# Designing a nanobody against a DUF503 protein

The target is a DUF503 domain-containing protein from the Terrabacteria group.

Target sequence: MAAVIAACRLVLHLPESQSLKDKRQVLRSLQSRLTDAYSVSVAETGSQDKWQSAELLVAYASSDSRHADEVLAKVIAFVESYHLPVELLDAETELIHAF

Starting nanobody, numbered sequentially along the chain: QVQLVESGGGLVQAGGSLRLSCAASGRTSSINTMGWFRQAPGKEREIVGAISTKYRVRYYADSVRGRVTISRDYAQNTVYLQMNSLKPEDTAVYYCAAGVNGPYVLLFDEDEYDYWGQGTQVTVSS

Structure prediction before any mutation:
Amino acid sequence: MAAVIAACRLVLHLPESQSLKDKRQVLRSLQSRLTDAYSVSVAETGSQDKWQSAELLVAYASSDSRHADEVLAKVIAFVESYHLPVELLDAETELIHAF
Amino acid sequence: QVQLVESGGGLVQAGGSLRLSCAASGRTSSINTMGWFRQAPGKEREIVGAISTKYRVRYYADSVRGRVTISRDYAQNTVYLQMNSLKPEDTAVYYCAAGVNGPYVLLFDEDEYDYWGQGTQVTVSS
Repeated sequence: MAAVIAACRLVLHLPESQSLKDKRQVLRSLQSRLTDAYSVSVAETGSQDKWQSAELLVAYASSDSRHADEVLAKVIAFVESYHLPVELLDAETELIHAF
Repeated sequence: QVQLVESGGGLVQAGGSLRLSCAASGRTSSINTMGWFRQAPGKEREIVGAISTKYRVRYYADSVRGRVTISRDYAQNTVYLQMNSLKPEDTAVYYCAAGVNGPYVLLFDEDEYDYWGQGTQVTVSS
């Protein structure tokens, strides 16, 4: 029985954001939708002082590596299809086997 | 419009290593995913590993995780599968596949792959 943490770093561009307030509103909405749809944990981990850039960490705990990878793939696909106000510039994934 | 040619298969003893290559030709600029699948006699074809050409996303099946590495040569439109610590259960025909439908990144799903190579036999003896 596997114990895994699937992690994904998302690099985002917010071309229409004109303030940190604008960015936070967009990111809060995106984070809520990801959490609701995929039961993932999401945190902003980079570019906090930039109006039009953000880095998000997405994490999913699972006992099944294939399922965890499926969840991350769906998260990436969702963000990629999100369009304005968010553009996905890069995604990187890692599967961490715990214990 | 995309053609895939596998190479590097053969006979190897258990514990050995093998490197498979998949060269893509044709309209290669449309390729956004490349992957390796395998089919052993009497079994369904299964994912081994895959890589996104757009993002830094890789997938490996649990049965080979830690023993295989997938890498890409952008200049040659070639994807490699390095297999180490080979076991008799790794014996199979290995297929290269490429996906051109974008921008989806579900790397383990056979339905995401539009083009397939002819396969190369890997045989691991005891």

Every structure and every effect of a substitution described here is a computed prediction, not a measurement.

## 1. Positions 55, 59 and 104

The nanobody receives methionine in place of Tyr55 and phenylalanine in place of Tyr59, both in CDR2, and arginine in place of Tyr104 in CDR3. The starting design has no reliable placement on the target, so these tyrosines have no known partners.

The combination is expected to hurt. It also lacks a reliable placement, leaving no contacts to explain the result. The starting design remains the parent.

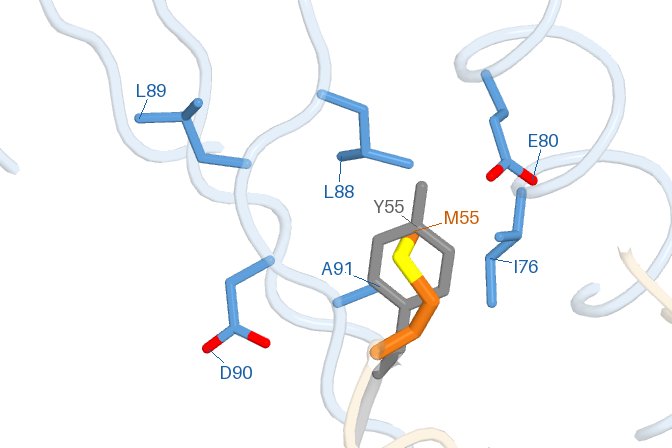
Methionine (orange) in place of Tyr55 (gray), with target residues including Ile76, Glu80 and Leu88 (blue). Only one of the repeated predictions is pictured each time, with dashes for its possible hydrogen bonds; the discussion ignores those that don't recur across predictions.

## 2. Positions 106 and 107

CDR3 takes arginine in place of Leu106 and glycine in place of Leu107, neither of which has defined contacts.

This pair is expected to help, and the variant becomes the parent. The nanobody now settles on the target, although Arg106 only grazes the target's Ala73 and Gly107 has no lasting partner. Glycine may let the loop adopt a more suitable shape.

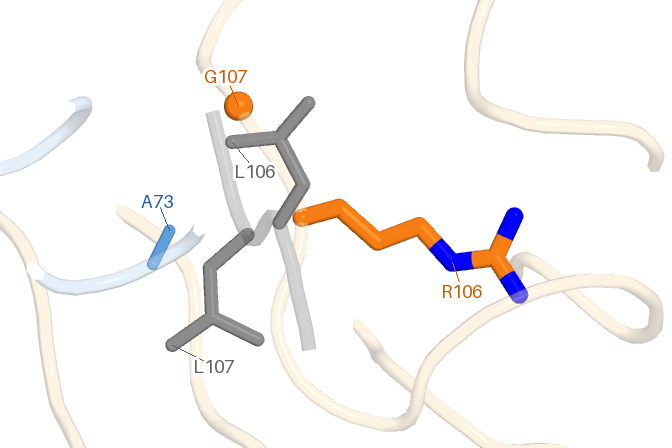
Arginine in place of Leu106 and glycine in place of Leu107, with target Ala73.

## 3. Positions 32, 59 and 109

This variant has arginine in place of Asn32 in CDR1, phenylalanine in place of Tyr59 and asparagine in place of Asp109 in CDR3. Asn32 has no stable contact. Tyr59 rests on the target's Asp69 and hydrogen-bonds to its backbone, while Asp109 forms a salt bridge with the target's Arg66.

Together they are expected to help, and all are kept. Phe59 lies against Asp69 and Ala73 on the target's helix, Asn109 only brushes Arg66, and Arg32 finds no steady partner. Better nonpolar packing, or a more positive nanobody facing an acidic surface, may outweigh the lost polar bonds.

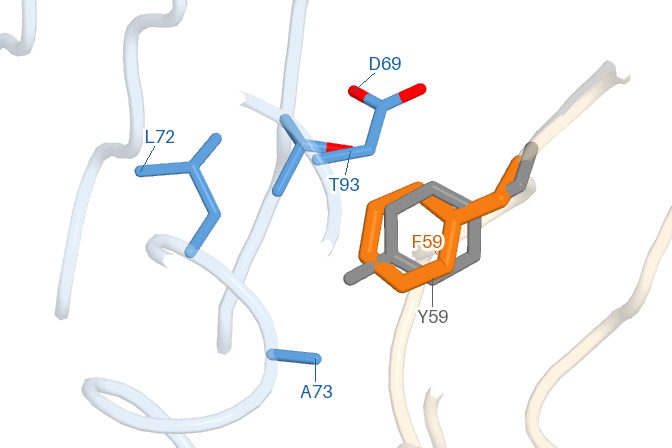
Phenylalanine in place of Tyr59, with target Asp69, Leu72, Ala73 and Thr93.

## 4. Positions 56 and 59

CDR2 gets tyrosine in place of Arg56 and tyrosine in place of Phe59. Arg56 forms salt bridges with Asp90 and Glu92 on a target strand and a backbone hydrogen bond with Ala91, despite lying near the target's like-charged Arg9. Phe59 covers Asp69 and Ala73.

The variant is expected to hurt badly and is dropped. No credible complex emerges. Since Tyr59 was compatible with an earlier pose, losing the arginine's charge pairing is the likelier cause.

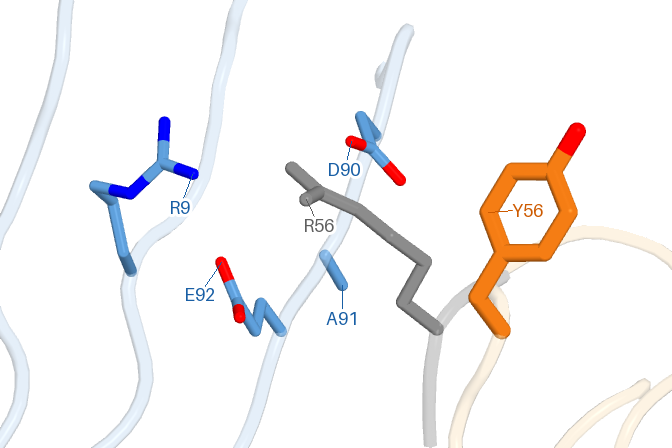
Tyrosine in place of Arg56, overlaid on the parent's pose, with target Arg9, Asp90, Ala91 and Glu92.

## 5. Positions 104, 106 and 108

CDR3 receives phenylalanine in place of Tyr104, serine in place of Arg106 and arginine in place of Phe108. Tyr104 and Arg106 just reach the target's Glu80 and Ala73, respectively. Phe108 sits against its Arg66, Asp69 and Glu70.

These substitutions are expected to hurt greatly, so the parent stays. The placement becomes uncertain. Phe108 is the main suspect, because it has the most contact to lose and its replacement brings positive charge toward the target's Arg66.

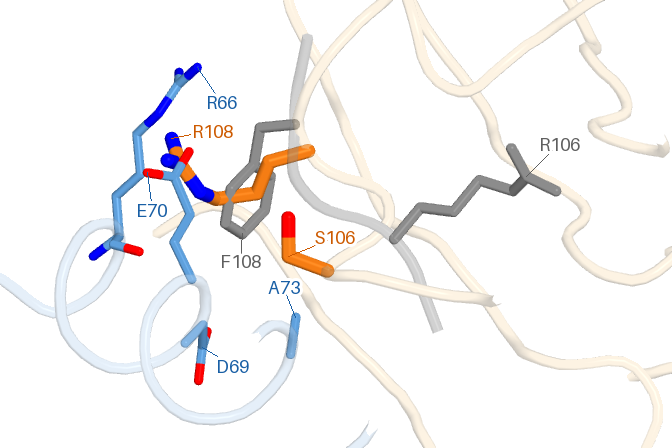
Arginine in place of Phe108 and serine in place of Arg106, overlaid on the parent's pose, with target Arg66, Asp69, Glu70 and Ala73.

## 6. Positions 56, 58 and 105

Here the nanobody has isoleucine in place of Arg56, glutamine in place of Arg58 and phenylalanine in place of Val105. Arg56 pairs with the target's Asp90 and Glu92, Arg58 skims its Thr93, and Val105 nestles against its Ala73 and Ile76.

The set is expected to hurt severely and is discarded. The model cannot place it with confidence. Isoleucine cannot form salt bridges, and a ring at 105 may crowd the helix; either could be responsible.

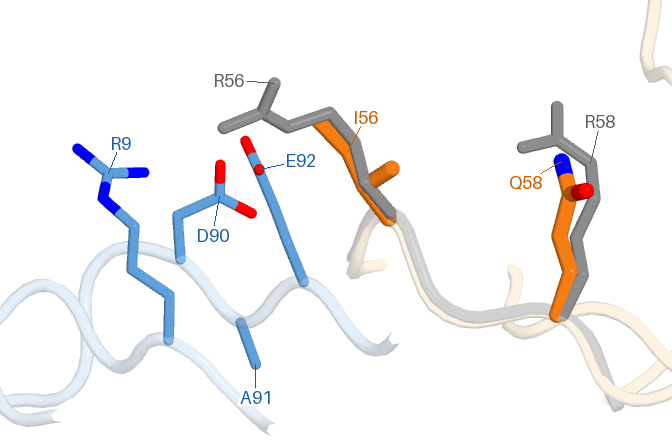
Isoleucine in place of Arg56 and glutamine in place of Arg58, with target Arg9, Asp90, Ala91 and Glu92.

## 7. Position 58

The only substitution is isoleucine in place of Arg58, a CDR2 residue in marginal contact with the target's Thr93.

It is expected to help and is carried forward. Ile58 is just as peripheral, but the nanobody's Tyr104 now leans on the target's Glu80. The local contacts do not explain the gain; a β-branched residue may steady this stretch of CDR2.

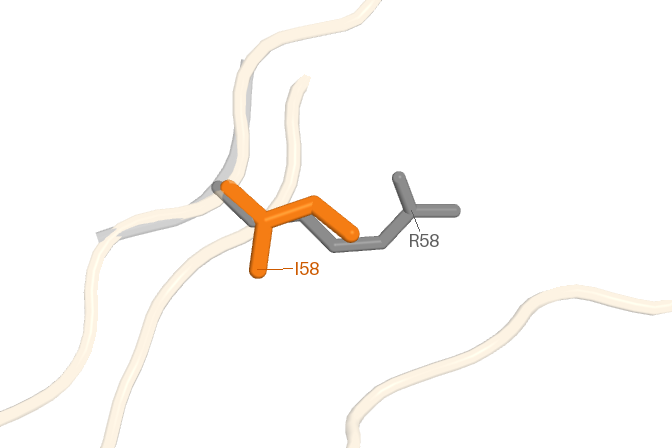
Isoleucine in place of Arg58, with no target residue near enough to draw.

## 8. Positions 57 and 108

Threonine in place of Val57 and tyrosine in place of Phe108 each introduce a hydroxyl. Val57 lies on the target's Ala91 and Thr93, and Phe108 on its Arg66, Asp69 and Glu70.

The pair is expected to hurt and is not kept. Both new residues retain those partners, and Thr57 adds Glu92. Elsewhere, the nanobody's Lys54 gains a salt bridge to Glu80 and Tyr104 reaches the target's Ala73 and Ile76. However, its Phe59 leaves Ala73 and Thr93, and its Arg65 loses a salt bridge to Asp69. The hydroxyls may be costly to bury.

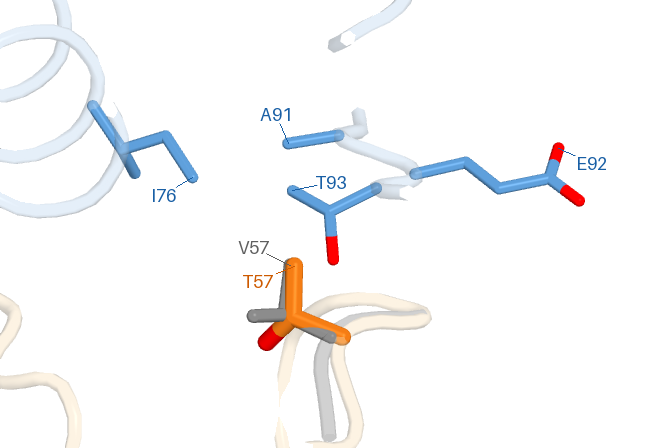
Threonine in place of Val57, with target Ile76, Ala91, Glu92 and Thr93.

## 9. Positions 104 and 106

CDR3 takes phenylalanine in place of Tyr104 and leucine in place of Arg106. Tyr104 touches the target's Glu80, with a hydrogen bond involving the backbone, while Arg106 grazes its Ala73.

This variant is expected to help and becomes the parent. Neither new residue holds a steady contact, but the nanobody's Arg32 and Lys54 both form salt bridges with Glu80. Its Phe59 shifts from the target's Ala73 and Thr93 to Arg66, and Val57 leaves Ala91. The benefit seems indirect, perhaps a small repositioning that improves charge pairing.

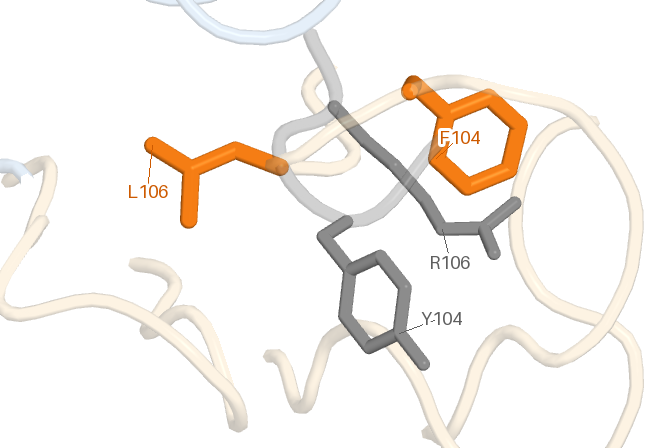
Phenylalanine in place of Tyr104 and leucine in place of Arg106, with the previous nanobody overlaid on this variant's pose and no target residue near enough to draw.

## 10. Position 104

The nanobody has tyrosine in place of Phe104, which makes no persistent target contact.

The substitution is expected to make little difference, and Phe104 stays. Tyrosine has no steady partner either. With the hydroxyl apparently unimportant, the preceding gain probably comes from Leu106.

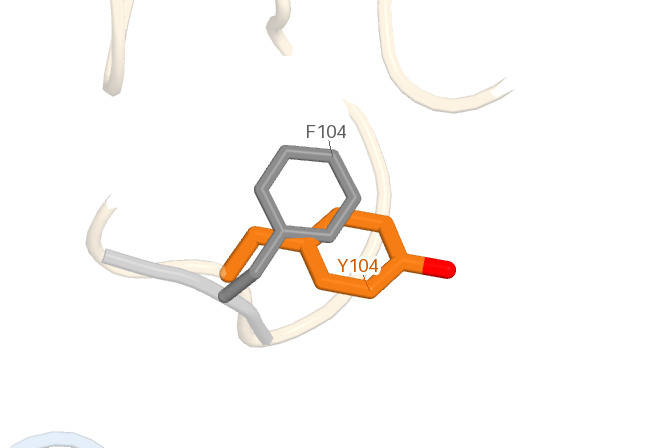
Tyrosine in place of Phe104, with no target residue near enough to draw.

## 11. Positions 55, 56 and 103

This variant carries lysine in place of Tyr55, tyrosine in place of Arg56 and arginine in place of Pro103. Tyr55 spans the target's helix and strand, touching Ile76, Leu88, Asp90 and Ala91 and hydrogen-bonding to Glu80. Arg56 holds the target's Asp90 and Glu92, while Pro103, in CDR3, brushes its Ala77 and Glu80.

The changes are expected to hurt a great deal, and none is retained. No dependable pose remains, plausibly because the ring and the neighboring salt bridges disappear together.

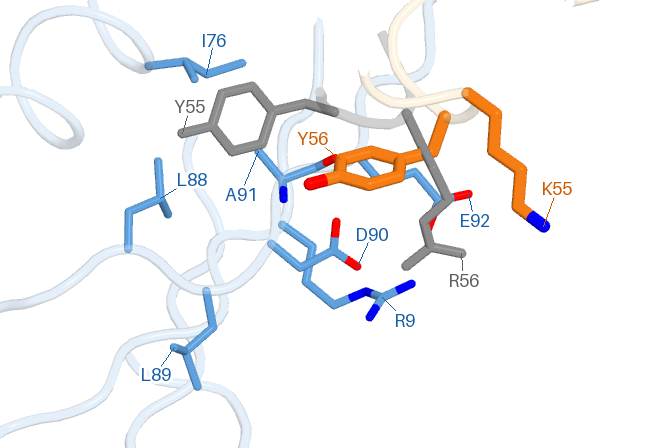
Tyrosine in place of Arg56 and lysine in place of Tyr55, overlaid on the parent's pose, with target residues including Ile76, Leu88, Asp90 and Glu92.

## 12. Positions 32, 56 and 108

The substitutions are leucine in place of Arg32, glutamine in place of Arg56 and serine in place of Phe108. Arg32 pairs with the target's Glu80, and Arg56 with its Asp90 and Glu92. Phe108 covers the target's Arg66, Asp69, Glu70 and Ala73.

Once more the variant is expected to hurt heavily, and the parent stands. The complex is no longer well defined. Charge pairing and aromatic packing are removed at once, so their shares cannot be separated.

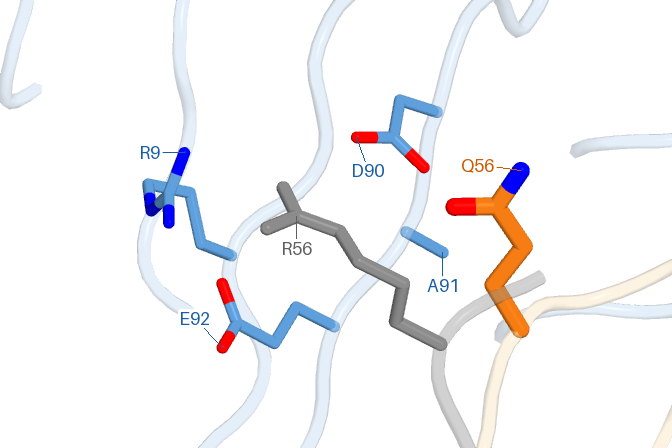
Glutamine in place of Arg56, overlaid on the parent's pose, with target Arg9, Asp90, Ala91 and Glu92.

## 13. Position 108

Serine in place of Phe108 now appears alone. Besides covering the target's helix from Arg66 to Ala73, Phe108 makes a hydrogen bond with Arg66 that involves the backbone.

Even by itself, this is expected to hurt badly, so phenylalanine stays. Ser108 scarcely reaches Arg66 and Glu70. The nanobody's Val105 loses the target's Ile76 and Ala77, and its Lys54 loses Glu80, although Val57 gains Ala91 and Phe104 gains Ile76. The ring appears to brace the wider interface.

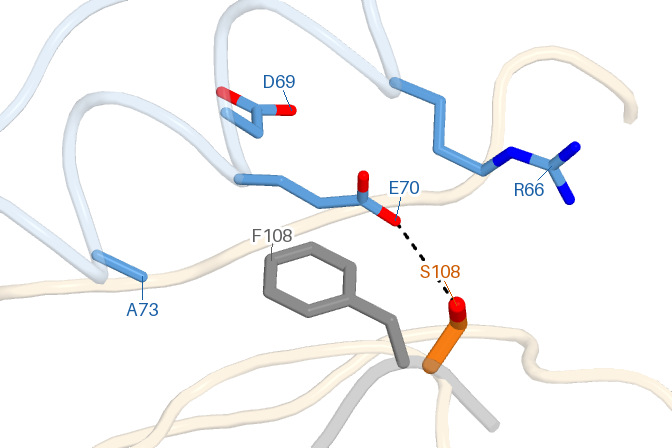
Serine in place of Phe108, with target Arg66, Asp69, Glu70 and Ala73.

## 14. Positions 55, 59 and 105

The nanobody receives phenylalanine in place of Tyr55, asparagine in place of Phe59 and tyrosine in place of Val105. Tyr55 hydrogen-bonds to the target's Glu80, Phe59 rests on its Arg66 and Asp69, and Val105 on its Ile76 and Ala77.

This combination is expected to hurt greatly and is set aside. Phe55 keeps the packing without the hydrogen bond. Asn59 and Tyr105 both hydrogen-bond to Asp69, and the nanobody's Arg65 reaches the target's His97. Meanwhile, its Arg32 loses Glu80 and Phe108 slips off Glu70 and Ala73. The new polar bonds seem a poor exchange for the original fit.

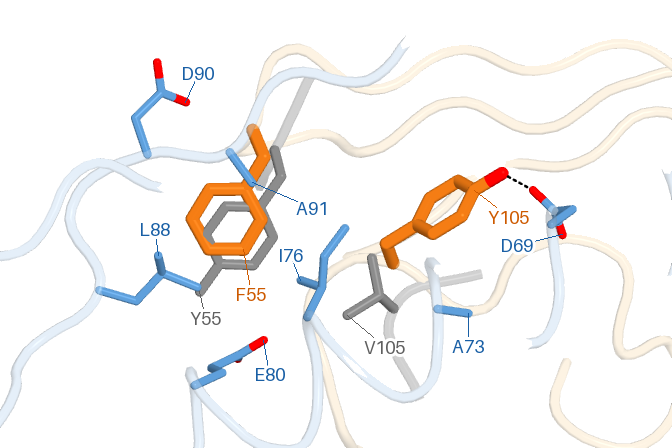
Phenylalanine in place of Tyr55 and tyrosine in place of Val105, with target residues including Asp69, Ala73, Ile76 and Glu80.

## 15. Positions 103 and 109

CDR3 gets leucine in place of Pro103 and phenylalanine in place of Asn109. Pro103 lightly touches the target's Ala77 and Glu80, and Asn109 now hydrogen-bonds to its Arg66.

The pair is expected to hurt severely and is dropped. It yields no trustworthy pose. Phenylalanine cannot reproduce the asparagine's side-chain hydrogen bonding, and either larger residue could disturb the loop.

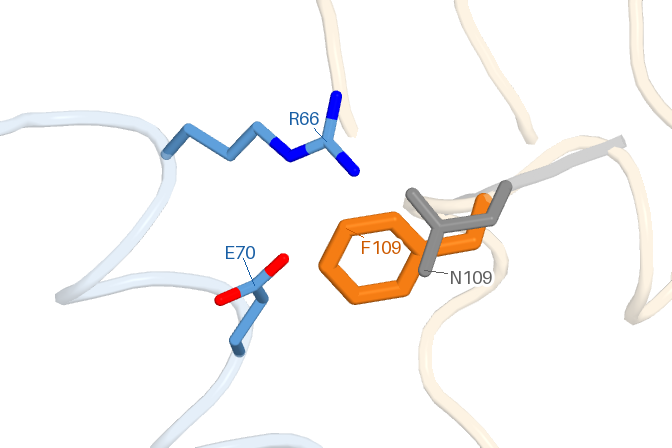
Phenylalanine in place of Asn109, overlaid on the parent's pose, with target Arg66 and Glu70.

## 16. Positions 57, 103 and 108

This variant has histidine in place of Val57, phenylalanine in place of Pro103 and arginine in place of Phe108. Val57 touches the target's Thr93, Pro103 skims its Ala77 and Glu80, and Phe108 covers its helix around Asp69.

These too are expected to hurt badly, leaving the parent unchanged. The placement is unresolved. Variant 13 suggests that removing Phe108 could suffice, so little is learned about the other positions.

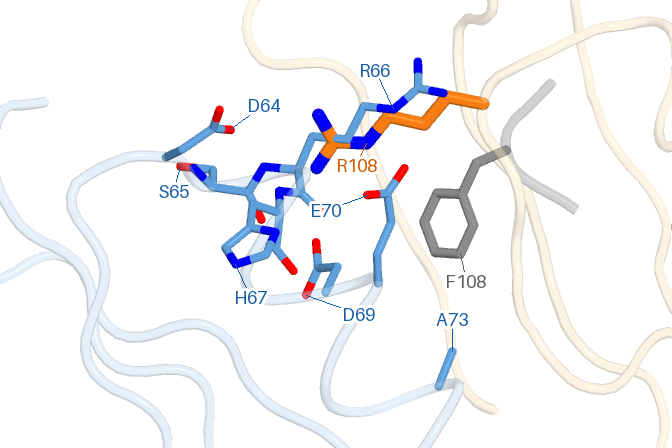
Arginine in place of Phe108, overlaid on the parent's pose, with target residues including Arg66, Asp69, Glu70 and Ala73.

## 17. Positions 57, 58 and 103

The nanobody takes phenylalanine in place of Val57, threonine in place of Ile58 and alanine in place of Pro103. Val57 rests on the target's Thr93, which Ile58 just reaches. Pro103 brushes its Ala77 and Glu80.

Together they are expected to help, and all pass into the parent. Phe57 keeps Thr93 and extends to the target's Asp69, Leu72, Ala73 and Ile76. Thr58 and Ala103 remain peripheral, and the nanobody's Arg65 loses its salt bridge with Asp69. Filling the largely nonpolar space between helix and strand is a plausible explanation, though Phe57 is not tested alone.

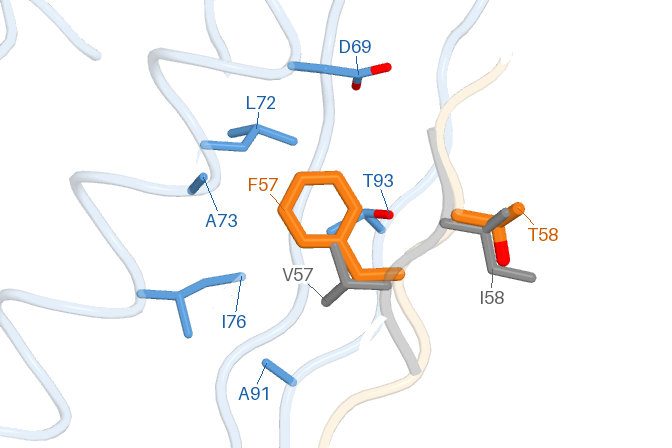
Phenylalanine in place of Val57 and threonine in place of Ile58, with target residues including Leu72, Ala73, Ile76 and Thr93.

## 18. Positions 56, 58 and 105

The substitutions are lysine in place of Arg56, glycine in place of Thr58 and leucine in place of Val105. Arg56 pairs with the target's Asp90 and Glu92, Thr58 grazes its Asp69 and Thr93, and Val105 lies on its Ile76 and Ala77.

The variant is expected to hurt greatly and is not kept. Lys56 preserves the backbone bonds to Ala91 and Thr93 and the salt bridge to Asp90, but not the one to Glu92. Leu105 trades Ala77 for Ala73, Gly58 stays marginal, and the nanobody's Arg65 regains Asp69. Lysine may lack arginine's ability to span both acids, though glycine's flexibility or leucine's bulk could also contribute.

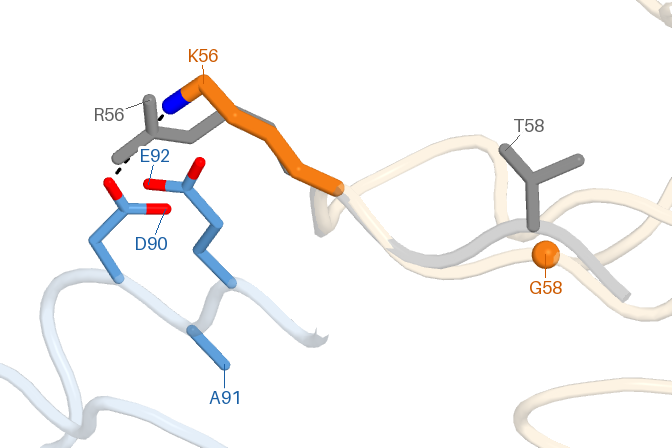
Lysine in place of Arg56 and glycine in place of Thr58, with target Asp90, Ala91 and Glu92.

## What this target wants from a binder

Variant 17 is the best design, with a confidently modelled interface, and is predicted to be far better than the start.

Its sequence is: QVQLVESGGGLVQAGGSLRLSCAASGRTSSIRTMGWFRQAPGKEREIVGAISTKYRFTFYADSVRGRVTISRDYAQNTVYLQMNSLKPEDTAVYYCAAGVNGAFVLGFNEDEYDYWGQGTQVTVSS

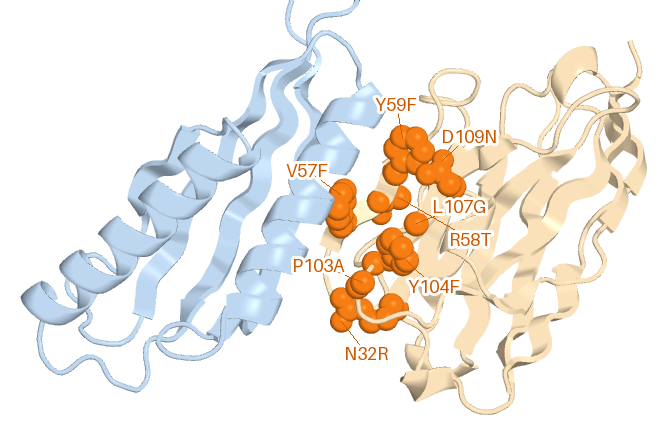
The final complex, with the target pale blue, the nanobody pale orange and side chains that differ from the start as orange spheres.

The predictions favor a binder that covers the target's helix from Arg66 to Glu80 and pairs with the neighboring strand. In CDR2, they favor arginine at 56, which engages the target's Asp90 and Glu92 while its backbone bonds to Ala91 and Thr93. Every variant replacing it fares much worse, though always with other substitutions present. On either side, the nanobody's Tyr55 and Phe57 lay aromatic rings between helix and strand.

Along the helix, the predictions favor phenylalanine at nanobody positions 59 and 108, with the most direct evidence for 108, and a compact valine at 105 against the target's Ile76 and Ala77. Polar partners secure the ends: the nanobody's Asn109 meets the target's Arg66, while its Arg32, Lys54 and Tyr55 hydroxyl meet Glu80.

Peripheral nanobody positions also appear to matter, with β-branched residues at 58, leucine at 106 and glycine at 107 among the retained choices. Position 104 accepts either phenylalanine or tyrosine. The predictions argue against shrinking Phe108 and, less directly, against replacing Arg56, enlarging Pro103 or Val105, or trading aromatic packing for extra hydrogen bonds.